Client: The target is a Shewanella nucleotidyltransferase family protein: MTQTTQSPFQTQSPLQMIALLAAGGSRRFGGAKLATPIKADNSIDDSQTGHKQTLLGVVYGRLSQVASHVGAQLVVVVGGHREAVIDGLPADAKVLDNRHWQQGMASSIGVATEYAQARGAESLMITLGDQLGLQVTDYLTLYGARAQACTRVSAYYASAPAVPAIFHRDDYTALLTLKGDRGAKALLRRRYQEGKLIAASLPRAELDIDTQEQLYDFYKI

The starting design is a 90-residue minibinder: MTKEEFLKLLRKFLGDKEFEEFSALNGAPEKFLDRLFNLFELIIKVSKEEAKKNGEPPSKEELRQFQEKNLAVFAQAIRQQIKNSKKKQQ

Predicted complex (target, then binder):
């Protein structure tokens, strides 16, 4: 073997990845929740994000800053309402299409995980497109909880570990076997109970916006 | 804040015994502490930018509580690394 252990892998991997899950159908919201325009936000200091900033666009912008700070690649998984959702993203956003989005959250995690695995990513943070309460500092706190690259970290709220969560590549097989709508919740709980997960309190993740009225209340329009 | 001030605060949250145990681990504990310090400063800087956008500046007590929350998270990570090193020695 003429390859050194560092030469070809150092130029292409390991990578840190962030996956923003945006594939859901938003049935309770009565429309494309993630594509909902945010009109009254006068704190828009980036006029280049377009004159119609959406709910997802706000979350994406925060995660883009996180990705820049930690040296991660950001990808967005789309499915339901895909055209409207994509229209709210910058043109250079990396989008992954989940054709099986109706099978539940696990299918979107699967799309993100397959991409991370194919890229040789060392870690993958799974995030949700509708957690409007989370700020850049909340995500950075998760990266601060990592003692080593292999450390698994999650948010903790509502008395349980939950996404956003940073998984190691050793978790990819388990992520690929997930089924249904529960996402990674059972896996995170198991890792937590085994002492193999650091959970950091992120109470701002508890904000649950299920209606347009709740969205407007949150932004105080 | 200086790195020395940060390490004093972190030691206070972690405890002297555990801080010494971590400092004695193989690997690069000082490099790891440098990373935590830089991340702590970044988190504080970004927190100030977030406060400006929200229009409600935090009180001194709110800022202190925010700093302590992050120091506690860092201490938790260090305790896990100490625990993991003890498993390998068994």
């Amino acid at each position: 073997m003429t390859q050194t252990t560092q030469s070809p892998f150092q130029t292409q991997s390991p990578l840190q990845m962030i996956a923003l899950l945006a594939a859901g159908g938003s049935r309770r919201f009565g429309g494309a929740k993630l594509a909902t325009p945010i009109k009254a936000d006068n704190s828009i200091d980036d006029s280049q994000t377009g004159h119609k900033q959406t709910l997802l666009g706000v979350v994406y912008g925060r995660l883009s800053q996180v990705a820049s700070h930690v040296g991660a690649q950001l990808v967005v998984v789309v499915g339901g309402h895909r055209e409207a959702v994509i229209d709210g993203l910058p043109a250079d956003a990396k989008v992954l299409d989940n054709r099986h989005w109706q099978q539940g959250m696990a299918s979107s995690i699967g799309v993100a995980t397959e991409y991370a695995q194919a890229r040789g990513a060392e870690s993958l943070m799974i995030t949700l497109g509708d957690q409007l309460g989370l700020q850049v500092t909340d995500y950075l706190t998760l990266y601060g909880a990592r003692a080593q690259a292999c450390t698994r970290v999650s948010a903790y709220y509502a008395s349980a570990p939950a996404v956003p969560a940073i998984f190691h590549r050793d978790d990819y097989t388990a992520l690929l076997t997930l089924k249904g709508d529960r996402g990674a919740k059972a896996l995170l709980r198991r890792r937590y109970q085994e002492g193999k997960l650091i959970a950091a309190s992120l109470p701002r993740a508890e904000l649950d916006i299920d209606t347009q009225e709740q969205l407007y209340d949150f932004y105080k329009i | 804040m200086t790195k020395e001030e940060f390490l004093k605060l972190l030691r206070k949250f972690l405890g002297d015994k555990e801080f010494e145990e971590f400092s004695a681990l193989n690997g690069a504990p000082e490099k790891f502490l440098d990373r935590l310090f830089n991340l702590f400063e970044l988190i504080i800087k970004v927190s100030k930018e977030e406060a400006k956008k929200n229009g409600e500046p935090p009180s001194k007590e709110e800022l202190r509580q925010f700093q302590e929350k992050n120091l506690a998270v860092f201490a938790q990570a260090i305790r896990q690394q100490i625990k993991n090193s003890k498993k390998k020695q068994q």

Where do they meet?

Consultant: Binder helices 3 and 4 lie against the target's helix from V136 to A145, the following loop, and a strand around I198, with target H69 at the edge. All structures and outcomes here are computed predictions, unverified by measurement.

Client: Is the binder mutation A77H predicted to bind more strongly than the starting design?

Consultant: No, far more weakly. A77, on helix 4, rests against the target's A145 and A147. With histidine the model finds no reliable pose, perhaps because the ring needs more room than this arrangement offers.

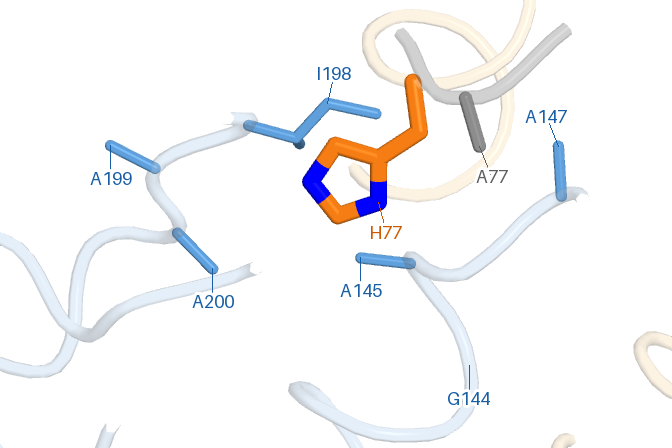
A77H near target A145, A147 and I198, with the old side chain gray, the new one orange and target residues blue. Only one of the repeated predictions is pictured each time, with dashes for its possible hydrogen bonds; some don't hold up in repeat predictions, and the text doesn't count them.

Client: What verdict would you give F32W?

Consultant: Neutral; predicted binding is about flat. On helix 3, both aromatics lean on the target's A147. Tryptophan also hydrogen-bonds to its backbone, without evident benefit.

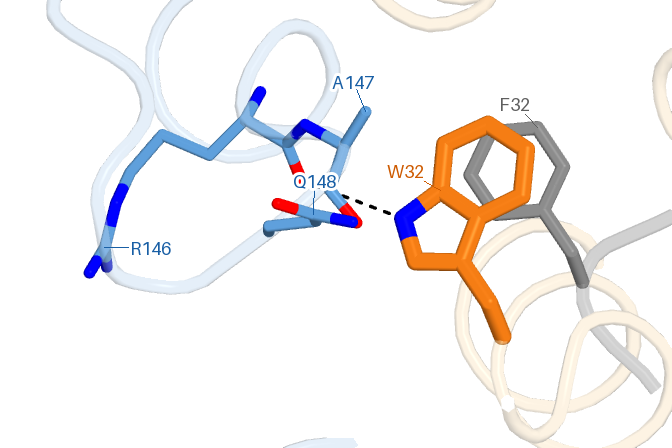
F32W beside target R146, A147 and Q148.

Client: Summarise the consequence of V46K+K53R+K69R.

Consultant: Greatly reduced binding is predicted. Binder V46 covers target V136 and T137; lysine leaves T137, touches H69 and hydrogen-bonds to Q65. Loop residue R53 gains a salt bridge to target D41, but binder R69 and E50 lose backbone hydrogen bonds to target S201 and V136. The new polar contacts apparently cannot compensate, though no mutation is isolated.

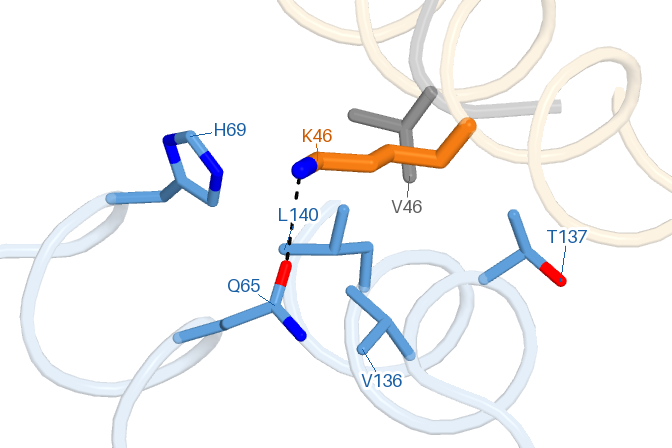
V46K among target Q65, H69, V136 and T137.

Client: Claim: L39H+E50I+K53R is a better binder than the running best. Agree or disagree?

Consultant: Disagree; it is predicted to bind far worse, with no dependable pose. Binder L39 normally sits on target G144, while E50 hydrogen-bonds to T137 and the backbone of V136 and T137. Isoleucine cannot make those bonds and histidine makes position 39 more polar, so either could matter.

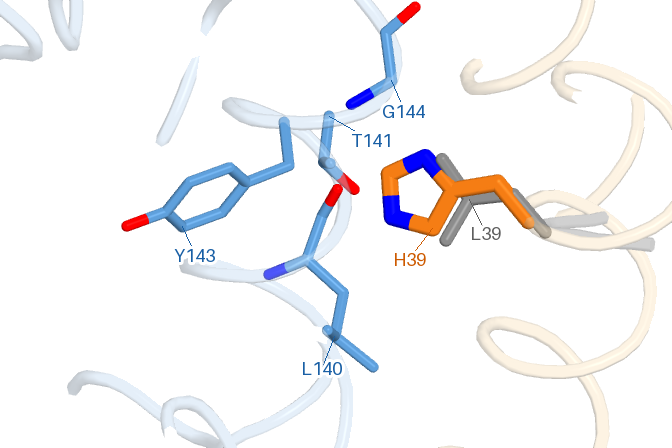
L39H, laid onto the earlier design's pose, near target L140, Y143 and G144.

Client: I'm curious whether R35L holds the target more firmly.

Consultant: No, less firmly, in the model. R35, on helix 3, hydrogen-bonds to the backbone of target R146. Leucine makes no lasting contact, and a greasy side chain may suit this polar edge poorly.

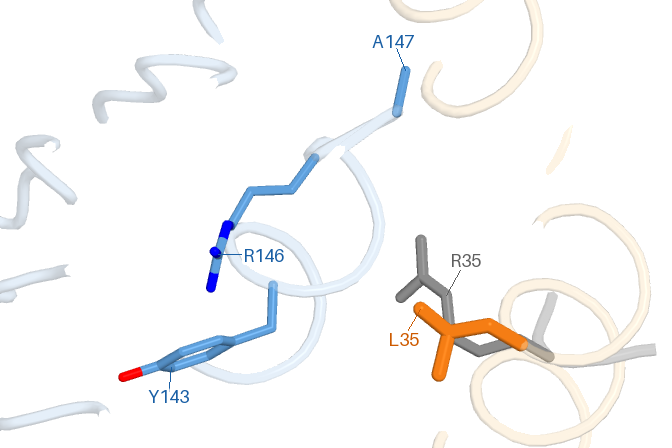
R35L near target Y143, R146 and A147.

Client: Does R35Q leave binding intact?

Consultant: Yes, predicted binding is essentially untouched. Glutamine also gives up the bond to target R146, so that loss alone cannot explain leucine's result. Staying polar may help, as may a new hydrogen bond from binder N84 to the backbone of target G195.

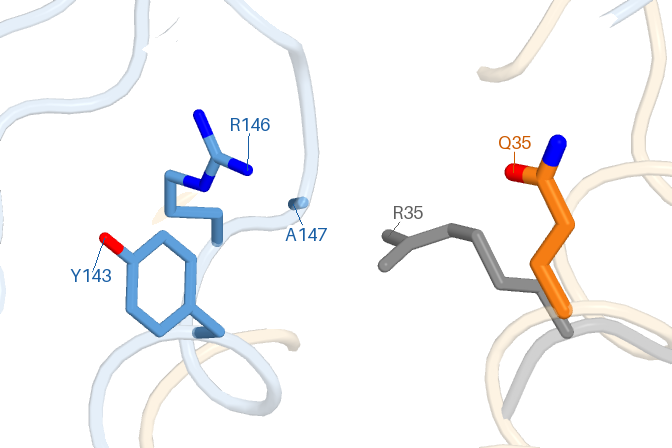
R35Q near target Y143, R146 and A147.

Client: Is I43M+A77Y+Q80D a stronger binder than the running best?

Consultant: No, it is predicted to be far weaker, and no convincing complex forms. Originally, binder I43 meets target T137 and L140, A77 meets A145 and A147, and Q80 meets I198. Tyrosine's bulk or aspartate's charge could disturb that fit, but the effects cannot be separated.

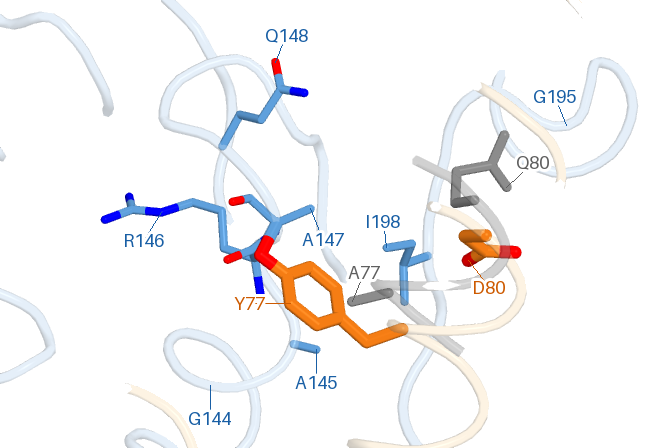
A77Y and Q80D near target A145, A147 and I198.

Client: Your verdict on I43M+F74I+Q80N?

Consultant: Unfavourable; predicted binding falls sharply. Binder M43 keeps target L140 but trades T137 for T141, and N80 still touches I198. I74 no longer reaches target G144 as phenylalanine did, and binder F32, L42 and F66 lose contacts too. Nonpolar packing seems to loosen broadly.

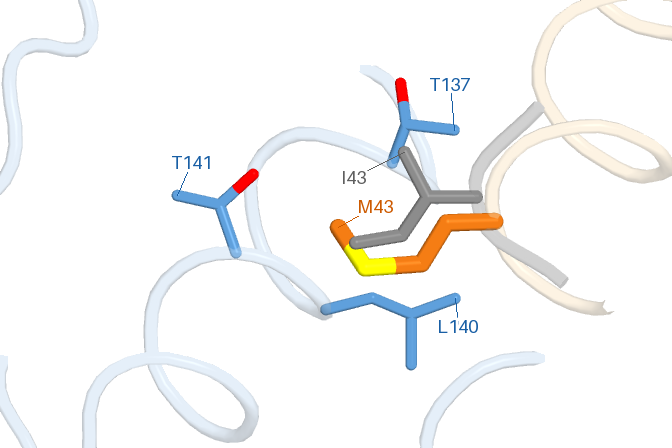
I43M beside target T137, L140 and T141.

Client: Sum up what V73D does.

Consultant: Much weaker binding is expected, with no trustworthy pose. V73, on helix 4, packs against target T141 and A145. Burying a carboxylate there probably costs hydration without supplying a charged partner.

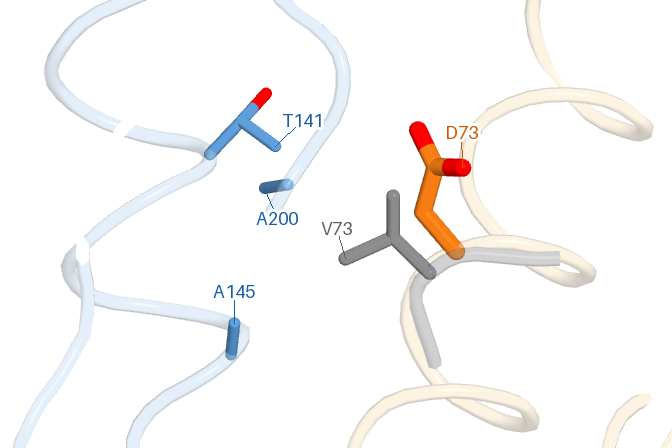
V73D near target T141, A145 and A200.

Client: Claim: E30D+R35Q+A77H beats the running best. Agree?

Consultant: Disagree; it binds worse in the prediction. Binder position 30 has no stable contact either way, and Q35 drops the bond to target R146. The binder shifts, letting H77 lie on target A145, I198 and A200, but binder N70 and V73 lose their hold on target T141. Histidine can thus be accommodated, apparently at a price here.

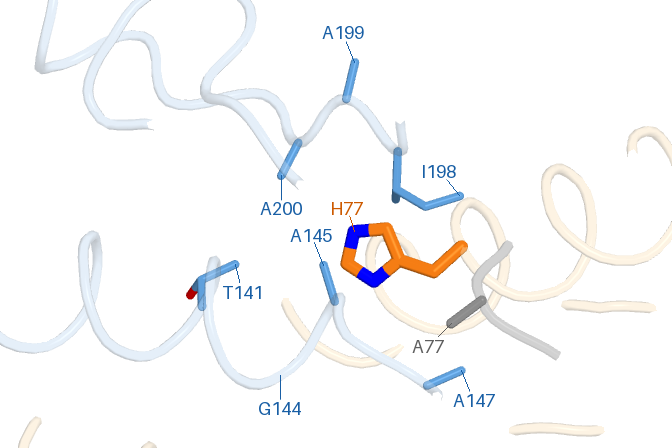
A77H against target A145, I198 and A200.

Client: Would L39F leave the target more firmly bound?

Consultant: Yes, more firmly, according to the model. On helix 3, leucine touches only target G144, whereas phenylalanine also reaches V70 and Y143. Binder V46 gains contact with target L140 as well. Glycine has no side chain, so it plausibly leaves a hollow that the ring fills better. This becomes the running best.

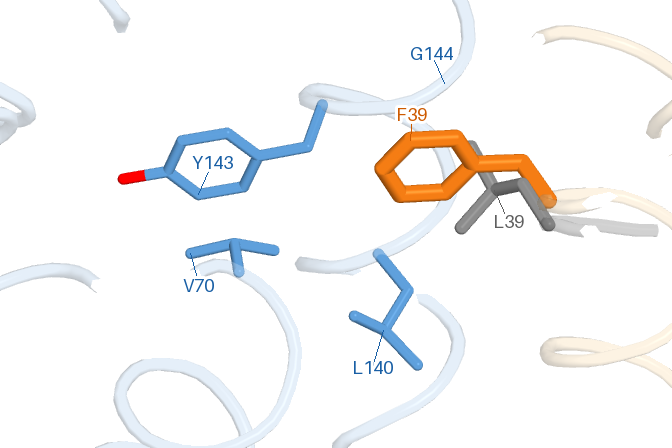
L39F among target V70, Y143 and G144.

Client: Does adding F32E+A77H+N84Q leave binding intact?

Consultant: Yes, and predicted binding improves. The pose shifts, and binder E32 only grazes target R146 and A147. Where A77 now barely reaches the target, H77 packs on A145, I198 and A200. Binder Q84, unlike asparagine, touches target G195 and hydrogen-bonds to the L197 backbone, while binder Q80 and K88 bond to the backbone of target A199 and A149.

Binder K69 loses a salt bridge to target D138, but a close approach between positive charges, binder R35 and target R146, also disappears. Helix 4 seems better seated along the strand, though no single mutation can take the credit. All three join L39F in the running best.

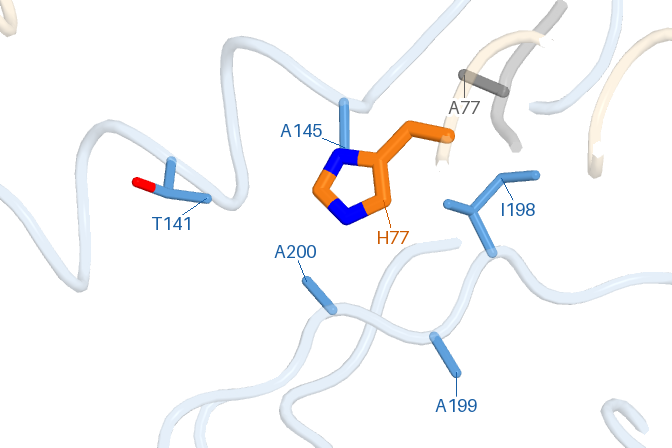
A77H with target A145, I198, A199 and A200.

Client: Is E32Y stronger than that running best?

Consultant: No, far weaker by prediction. Tyrosine packs on target R146 and A147, which glutamate only skims, yet binder R35 again crowds R146, and binder E50 loses its backbone bonds to target V136 and T137. Glutamate may have been easing the repulsion between the arginines.

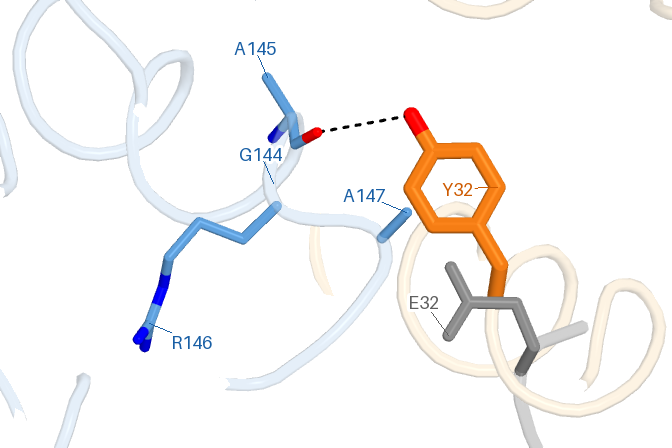
E32Y beside target R146 and A147.

Client: What is the verdict on R35L in this background?

Consultant: Unfavourable; computed binding drops steeply. Binder R35 now hydrogen-bonds to the backbone of target Y143 and R146, whereas leucine merely brushes P8. The binder shifts, regaining contacts around target T137 to T141, but its H77, Q80 and Q81 lose those with A200, A199 and A147. Arginine probably helps hold this pose.

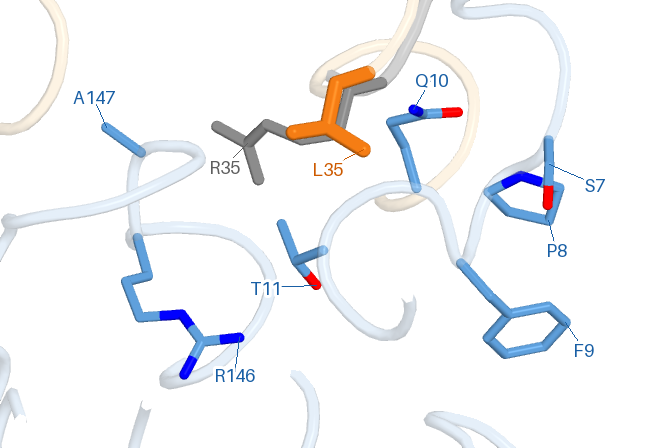
R35L near target P8, R146 and A147.

Client: Summarise the effect of F39Y+S47L+Q81Y.

Consultant: Sharply reduced binding is predicted. Binder Y39 hydrogen-bonds to the backbone of target L140 and touches F9, but abandons V70 and Y143. Binder L47 packs on target T137, which serine scarcely reaches, and Y81 exchanges A147 and I198 for Q148. The pose moves, pulling binder L42 off target H69 and L140. The added bulk may displace the helices, though the culprit is uncertain.

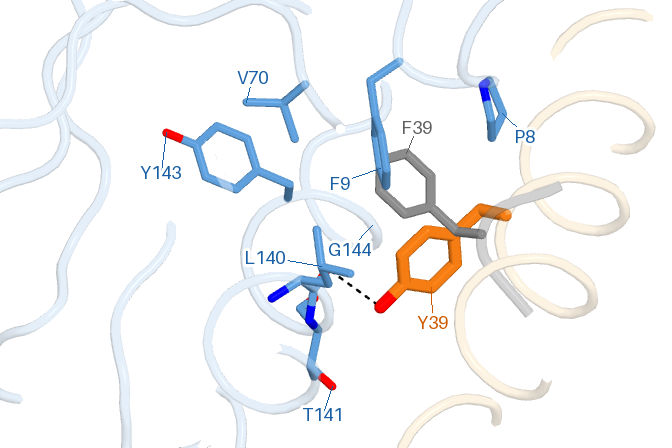
F39Y among target F9, V70, L140, Y143 and G144.

Client: Which design is best overall?

Consultant: The one carrying F32E+L39F+A77H+N84Q, predicted to bind far better than the start: MTKEEFLKLLRKFLGDKEFEEFSALNGAPEKELDRLFNFFELIIKVSKEEAKKNGEPPSKEELRQFQEKNLAVFAQHIRQQIKQSKKKQQ

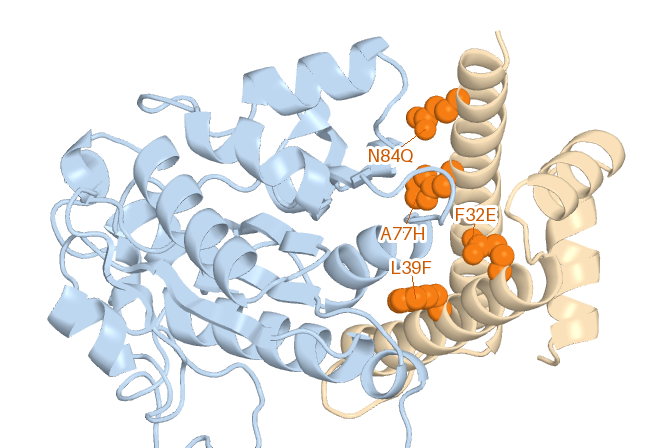
The whole final complex, with the target pale blue, the binder pale orange and side chains that differ from the start as orange spheres.

Client: So what does this target want from a binder?

Consultant: The predictions favor a nonpolar centre bordered by hydrogen bonds to the target's backbone. On binder helix 3, that means phenylalanine at 39 over target V70, Y143 and G144, with aliphatic residues at 42, 43 and 46 around L140. At the borders, they favor keeping binder E50 by target V136 and T137, and R35 by Y143 and R146, accompanied by E32.

On helix 4, they favor H77 over target A145, I198 and A200, with glutamines at 80, 81 and 84 along the strand and neighbouring loops. That preference depends on context, since histidine helps only as part of the final combination.

They argue against aspartate at binder position 73, leucine at 35 and, in the final setting, tyrosine at 32. Extra contacts are no sure gain when they unseat the rest of the interface.